Shaping a nanobody interface against a phage tail component

The site on this target, the bacteriophage HK97-gp10 tail component from Streptacidiphilus, posed a problem of mixed chemistry. Aromatic and aliphatic side chains lay among arginines and lysines, so a binder had to cover hydrophobic surface without burying charges unpaired. All structures and effects described here came from a prediction model, not from measurement, and may not reflect real binding.

Target sequence: MAFAYTFDLTRTEIEELLASASNFSGLFGGLKKKILASASARIAERNEGKVTVELSETGIRLTDDRGVRDMVWAKVHYVVERPGLWTTQDVEHGAAILPASAVPEEDRAALAEQLRAWVGGKYTVRDGGVGR

Starting nanobody: QVQLVESGGGLVQPRGSLRLSCAASGFTDSIEFMSWYRQAPGKEREMVSTINIGDPSTNYSDSVKGRFTISRDNAKNTVYLHMNSLKPEDTAVYYCNAYNFFGFPWGQGTQVTVSS

Modelled complex:
């Protein structure tokens, strides 16, 4: 089974998405802002603009005007389901995102189930995942 | 930033045991996962084991399941790889890796050699 989705995010939209997905609370509010700014700059460099994401039993393929990132599940470190997005990364390609807004609501449960089946123990859900 | 220092590698006989340590320093409150990878000469770096820091779950590659155990010292920012029933094919440089929402730092590695 295969899935394909497209998103088109600005840097600001990526920053907002990451802020919604993070849960650093308490005395470190200012430090949280610095960490989010650094992370969103790194993530935006590789993920802003129009991105097509294809997911299959072999891995995740991201295609944009910068090129193609083919990330095989055997080399993927984690697939993390977070509020508002999935995140993943490997050594060669850095971080990749799939916003939940790019995934039709009727697909989300099936996609999450299939990702867990493909990556096994590398799949985890944080803060209730995208289904919240 | 997070810095990682591996230790505990060495020469060991087959069926022997070894414990690797990975000490994390710097902004460690942000770490979500810590992992061990290994790289044998002429091969690609491969995942060995992962521990979720916030939700104490673990994952292992098939080649080490039942022989290796990853654990964390709750009072320290240190993760261990307990290696038992070692085989010559476990010979590699072992790398510690941390993942947080913001980066993916590596240690410098520690050599494990299992004599045949």
């Amino acid at each position: 089974m295969a899935f394909a989705y497209t998103f088109d995010l600005t840097r600001t939209e990526i920053e907002e998405l990451l802020a919604s997905a993070s849960n650093f609370s308490g005395l470190f509010g200012g430090l949280k802002k610095k960490i989010l700014a650094s992370a969103s700059a790194r993530i935006a460099e590789r993920n802003e603009g129009k991105v097509t994401v294809e997911l299959s039993e072999t891995g995740i393929r991201l295609t944009d005007d910068r090129g193609v990132r083919d990330m095989v599940w055997a080399k993927v470190h984690y697939v993390v389901e977070r509020p508002g997005l999935w995140t993943t990364q490997d050594v060669e390609h850095g971080a990749a995102i799939l916003p939940a807004s790019a995934v039709p609501e009727e697909d989300r449960a099936a996609l999450a189930e299939q990702l867990r089946a493909w990556v096994g123990g590398k799949y985890t859900v944080r803060d209730g995942g995208v289904g919240r | 930033q997070v810095q990682l220092v591996e230790s505990g590698g060495g020469l060991v006989q087959p069926r022997g045991s070894l414990r690797l340590s990975c000490a994390a320093s710097g902004f460690t409150d942000s770490i979500e996962f810590m992992s061990w990878y290994r790289q044998a000469p002429g091969k690609e770096r491969e995942m060995v084991s992962t521990i979720n820091i916030g939700d104490p779950s673990t994952n292992y590659s098939d080649s080490v399941k039942g022989r290796f155990t990853i654990s964390r010292d709750n009072a320290k920012n240190t993760v261990y790889l307990h290696m038992n029933s070692l085989k010559p094919e476990d010979t590699a440089v072992y790398y510690c890796n941390a993942y947080n929402f913001f980066g993916f730092p590596w240690g410098q590695g520690t050599q494990v050699t299992v004599s045949s």

Numbering is sequential along each chain, not by an antibody scheme. Initially, the binder's CDR1 and CDR2 loops met the target strands around Tyr78 and Arg126, CDR3 reached from Gln89 to the helices bearing Leu18 and Leu36, and the framework covered target His77. Each mutant was built on the baseline, the best design up to that point, and compared with it.

1. F27W+F33G in the binder was expected to lower affinity sharply. In CDR1, Phe27 had rested on target Ile35, and Phe33 on target Tyr78, Val80 and Thr124. The mutant could not be placed reliably. Glycine plausibly left a gap over the strands, although the bulkier tryptophan may have contributed.

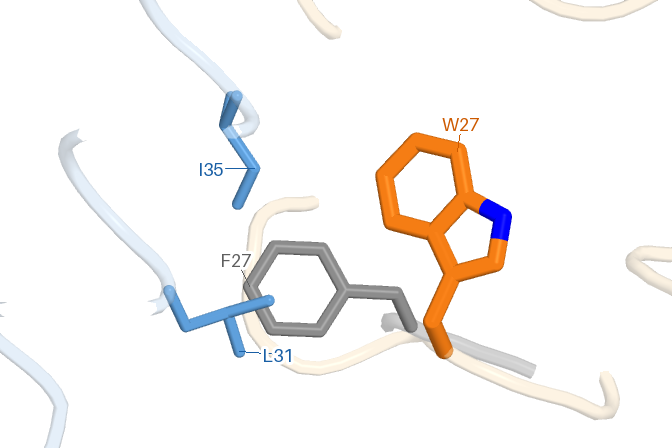
F27W overlaid on the baseline pose near target Leu31 and Ile35, with the old side chain gray, the new one orange and target residues blue. Dashes in these pictures mark polar contacts in a single prediction; some don't hold up in repeat predictions, and the text doesn't count them.

2. Our calculations indicated that E32N+S35L disfavored complex formation. In CDR1, Glu32 had formed salt bridges with target Arg82 and Arg126, and Ser35 had hydrogen-bonded to target Tyr78. No dependable pose emerged, but asparagine lacks the charge and leucine the hydroxyl that those interactions required.

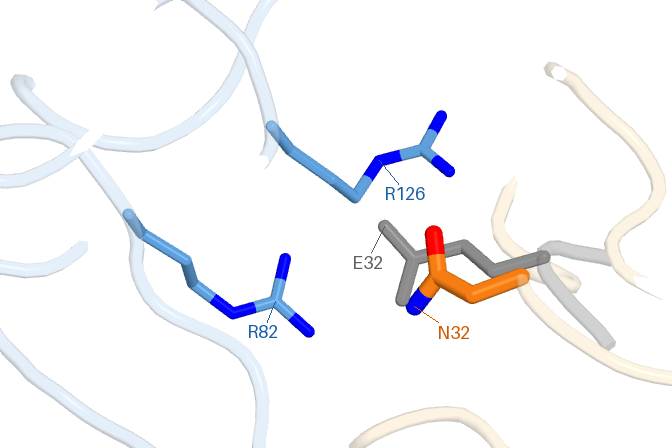
E32N overlaid on the baseline pose beside target Arg82 and Arg126.

3. Predicted binding with E32D+F104S held, and the baseline stayed unchanged. Asp32 kept the salt bridges to target Arg82 and Arg126 in a shifted pose, suggesting that charge mattered more than length. In CDR3, Ser104 only grazed target Gln89, against which Phe104 had packed, so that phenyl ring may have contributed little.

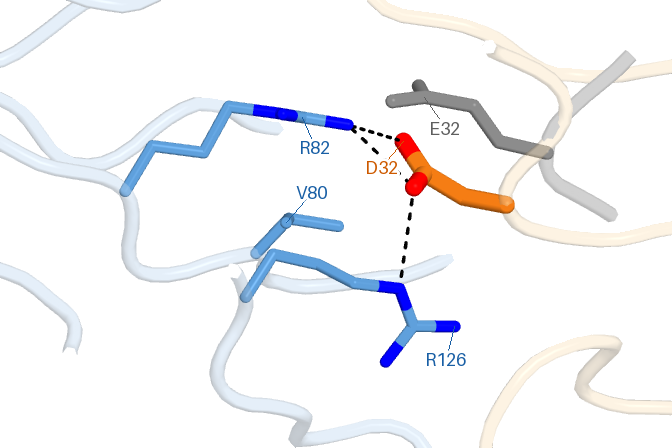
E32D with target Val80, Arg82 and Arg126.

4. S35T+F104Y was expected to leave affinity roughly intact, and was not adopted. Thr35 lost the serine's hydrogen bond to target Tyr78, while Tyr104 lay against target Gln89 as phenylalanine had. Either that bond was dispensable or other changes, such as binder Phe27 reaching target Leu27, compensated.

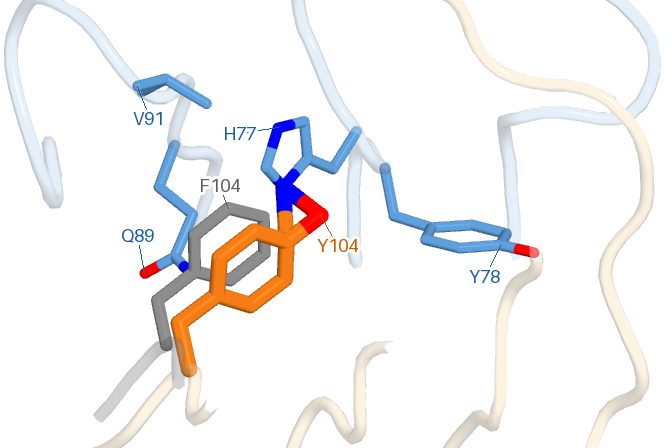
F104Y with target His77, Tyr78, Gln89 and Val91.

5. Our calculations indicated that F27Y+F101L favored complex formation, and this mutant became the baseline. Tyr27 lay on target Leu27 instead of Ile35. In CDR3, Leu101 kept phenylalanine's contacts with target Leu18 and Arg82, gave up Ser22 and gained a backbone hydrogen bond to target Arg42. The smaller hydrophobic side chain may have let the loop settle, but neither mutation was tested alone.

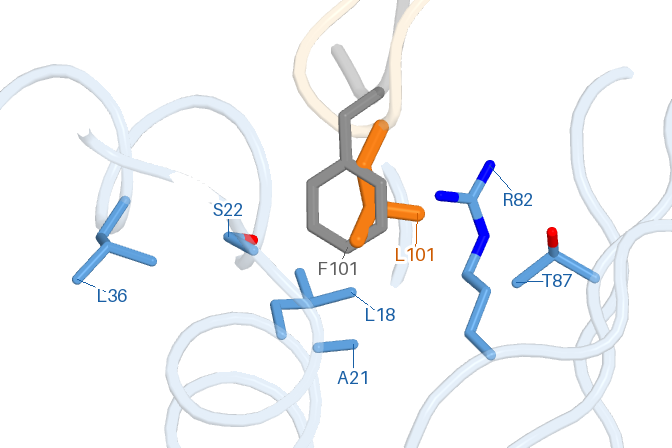
F101L with target Leu18, Ser22 and Arg82.

6. Predicted binding with D29E+F104W improved greatly, and both mutations were carried forward. Either acid at CDR1 position 29 only brushed target Ser25, whereas Trp104 extended the packing from target Gln89 to Asp90 and Val91. Target His77 gained contact with binder Phe33 and exchanged its hydrogen bond to Tyr37 for one to Ser35. The broad indole ring seemed the likelier cause of the gain, which came despite binder Glu44 approaching the like charge of target Glu92.

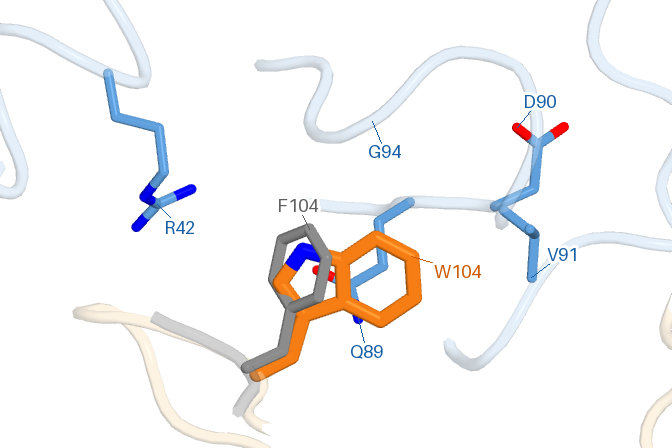
F104W with target Gln89, Asp90 and Val91.

7. Y27L+W104M was expected to reduce affinity substantially. Leucine still touched target Leu27 but lost the hydrogen bond that the baseline's Tyr27 made to the backbone of target Ser25. Met104 met target His77 and Gln89 but gave up Asp90 and Val91. A flexible chain probably replaced the flat ring poorly, although the missing hydroxyl could also have mattered.

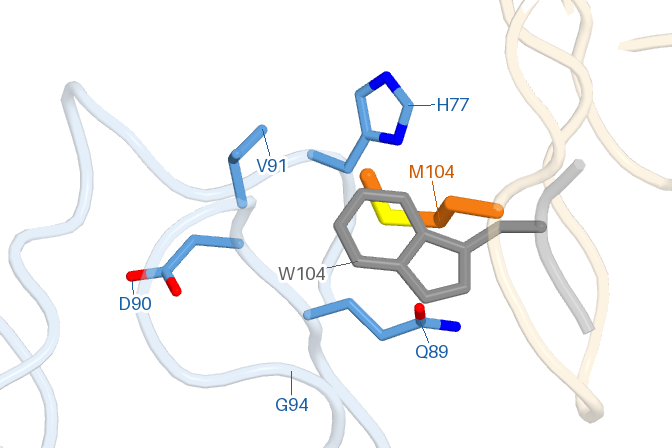
W104M with target His77, Gln89, Asp90 and Val91.

8. Our calculations indicated that F33M+L101D strongly disfavored the complex, for which no reliable arrangement was found. Phe33 had covered target His77, Tyr78, Val80 and Thr124, and Leu101 had touched target Leu18, Ala21 and Arg82. Burying a carboxylate in that partly nonpolar patch was probably costly even near an arginine, and methionine offered the strands no aromatic face.

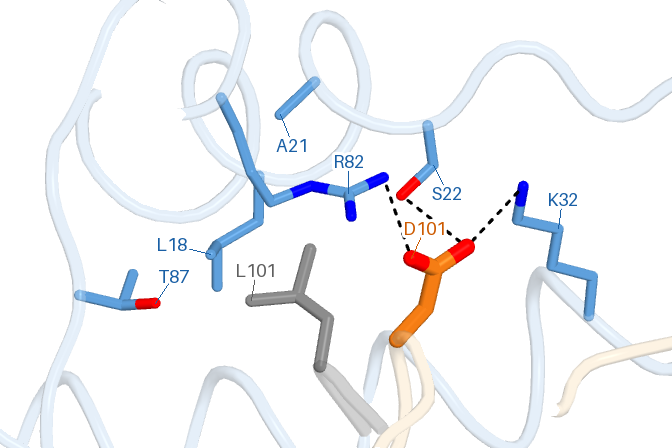
L101D with target Leu18, Ala21 and Arg82.

9. Modelled binding with Y99R+L101R worsened severely. In CDR3, Tyr99 had packed against target His77 and Gln89 and hydrogen-bonded to target Arg82, which Leu101 also touched. The new contacts could not be established, but repulsion from target Arg82 and Arg42 was a reasonable explanation.

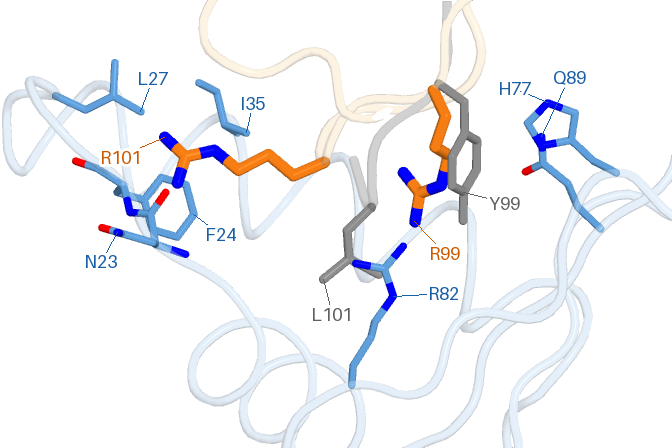
Y99R+L101R overlaid on the baseline pose, with target Phe24, His77, Arg82 and Gln89.

10. F33L+N59H was expected to weaken affinity greatly. It replaced the ring lying on target Tyr78 and its neighbours, along with the CDR2 asparagine touching target Lys122, and left the pose uncertain. Since leucine is also nonpolar, shape may have mattered at position 33, though His59 could have shared the blame.

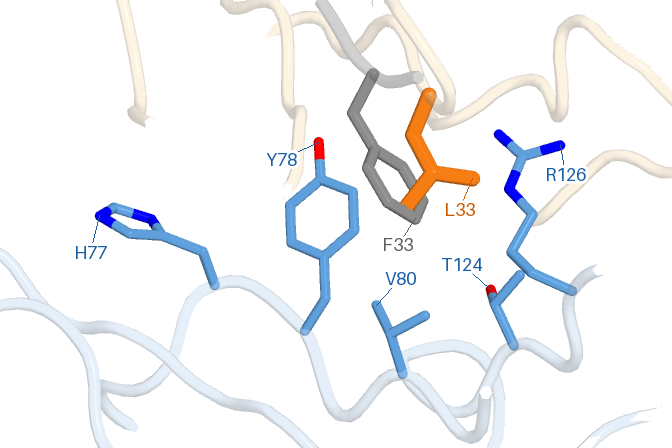
F33L with target His77, Tyr78, Val80 and Thr124.

11. By our calculations, T50I+G103M heavily disfavored complex formation. Ile50 in CDR2 met target Tyr78 as threonine had, and Met103 in CDR3, like glycine, scarcely reached target Arg42. These contacts did not explain the result. Elsewhere, binder Phe33, Ser35 and Tyr99 lost their interactions with target His77 while Tyr37 regained its hydrogen bond, so the added bulk may have acted indirectly.

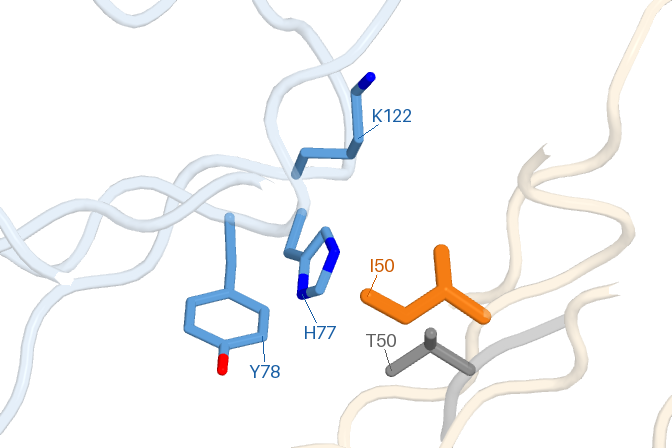
T50I with target His77, Tyr78 and Lys122.

12. Computed binding with F33Y+N97T worsened markedly. Tyr33 kept target Tyr78 and Thr124, adding a hydrogen bond to the latter, but lost His77 and Val80. Thr97 in CDR3 skimmed target His77, where asparagine had made no steady contact. The salt bridge from binder Glu44 to target Lys75 also disappeared. Accommodating the hydroxyl may have displaced the ring, though its effect was not isolated.

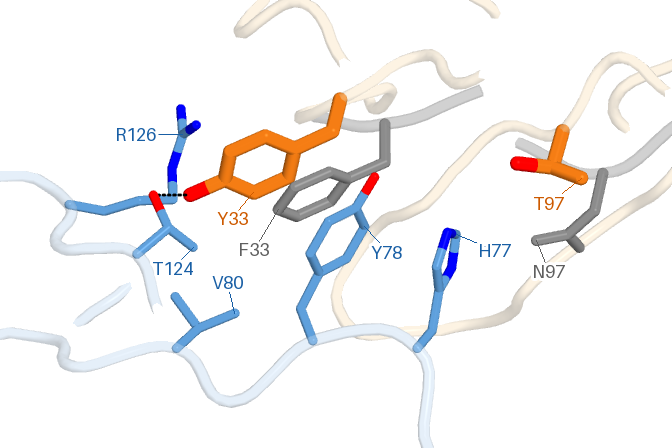
F33Y+N97T with target His77, Tyr78, Val80 and Thr124.

13. N52T+N59D was expected to lower affinity steeply. In CDR2, Asn52 had lightly touched target Thr124, and Asn59 had rested on target Lys122. Aspartate might have paired with that lysine, but the binder took a different pose, with Thr52 on target Leu31 and Ile35 and Asp59 on target Phe28. The asparagines may therefore have helped set the orientation.

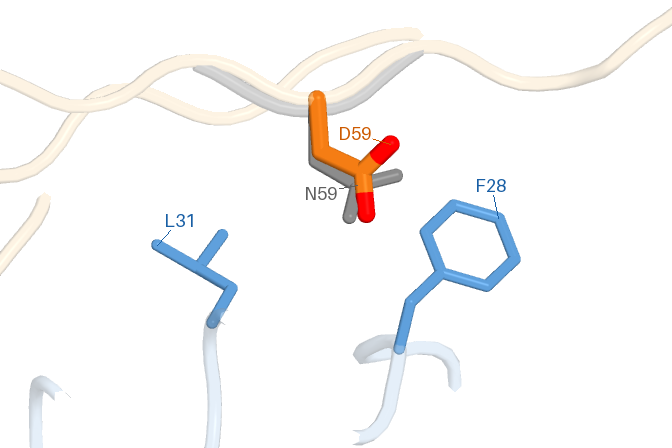
N59D near target Phe28 and Leu31, with the baseline binder overlaid on the mutant's pose.

14. Our calculations indicated that Y27M+Y99F strongly disfavored association. Phe99 preserved the packing against target His77 and Gln89 but could not hydrogen-bond to Arg82. Met27 lay on target Ile35, abandoning tyrosine's contacts with Leu27 and the Ser25 backbone. Each mutation removed a hydroxyl, suggesting that one or both had helped anchor the loops.

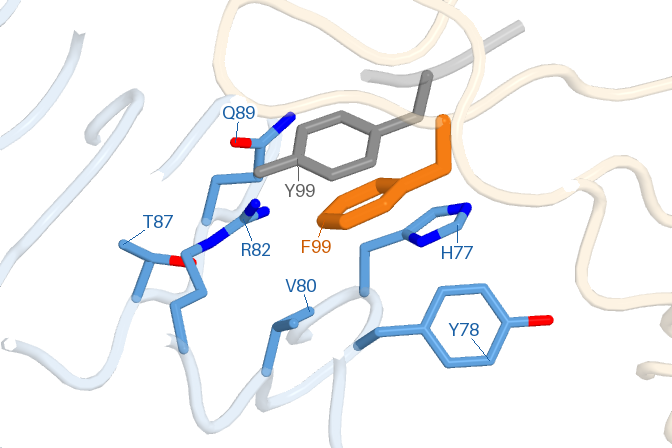
Y99F with target His77, Arg82 and Gln89.

15. Predicted binding with L101E+W104T deteriorated sharply. In a shifted pose, Glu101 gained a salt bridge to target Arg82 and a hydrogen bond to Ser22, but lost leucine's packing and its backbone bond to target Arg42. Thr104 hardly reached target Gln89 and no longer met Asp90 or Val91. The new polar contacts apparently did not repay the lost packing.

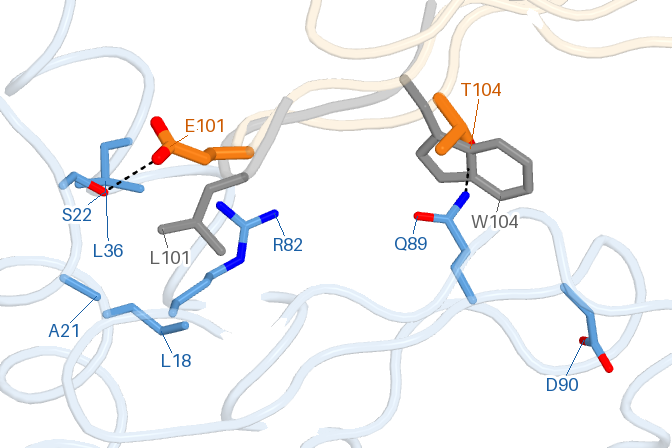
L101E+W104T with target Leu18, Ser22, Arg82 and Gln89.

16. Y99L+F102N was expected to cause a large loss of affinity. Leu99 retained target Gln89 but lost His77 and Arg82. In CDR3, Phe102 had nestled among target Ser22, Phe24, Ile35 and Ala39, with its backbone bonded to target Arg42, whereas Asn102 kept only Ala39. A small amide probably suited this largely hydrophobic patch poorly, although either mutation could have driven the loss.

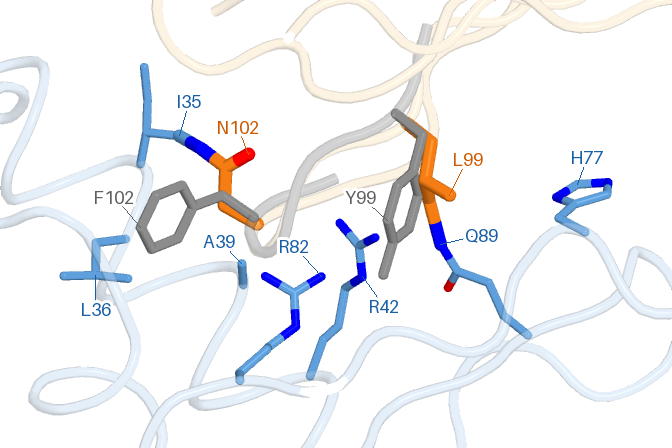
Y99L+F102N with target Ile35, Ala39, Arg42, His77 and Gln89.

The best design overall was mutant 6, carrying F27Y+D29E+F101L+F104W. It was predicted to bind far better than the starting nanobody, with moderate confidence in its modelled interface.

Final sequence: QVQLVESGGGLVQPRGSLRLSCAASGYTESIEFMSWYRQAPGKEREMVSTINIGDPSTNYSDSVKGRFTISRDNAKNTVYLHMNSLKPEDTAVYYCNAYNLFGWPWGQGTQVTVSS

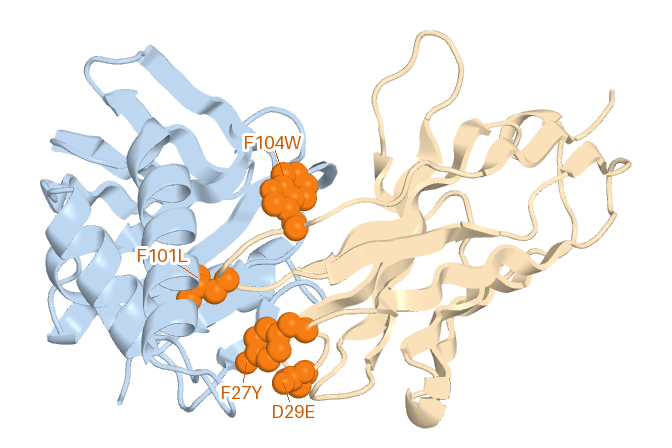
The whole final complex, with the target pale blue, the binder pale orange and side chains that differ from the start as orange spheres.

Because mutations came in pairs, the preferences of single positions remained inferences. In the binder's CDR3, the predictions favored tryptophan at 104 across target Gln89 to Val91, phenylalanine at 102 against target Phe24 and Ile35, leucine at 101 beside target Leu18, and tyrosine at 99 bonding to target Arg82. In CDR1, they favored phenylalanine at 33 over target Tyr78 and Val80, an acid at 32 facing target Arg82 and Arg126, tyrosine at 27 reaching the target's Ser25 backbone, and a small hydroxyl-bearing residue at 35.

The predictions argued against charge at binder positions 99 and 101, replacing Phe33, trimming the aromatic residues at 27, 99, 102 and 104, adding bulk at 50 and 103 together, and disturbing the CDR2 asparagines. Overall, they favored well-fitted rings and nonpolar side chains on the target's hydrophobic patches, with hydroxyls and acids placed where they found partners without sacrificing that packing.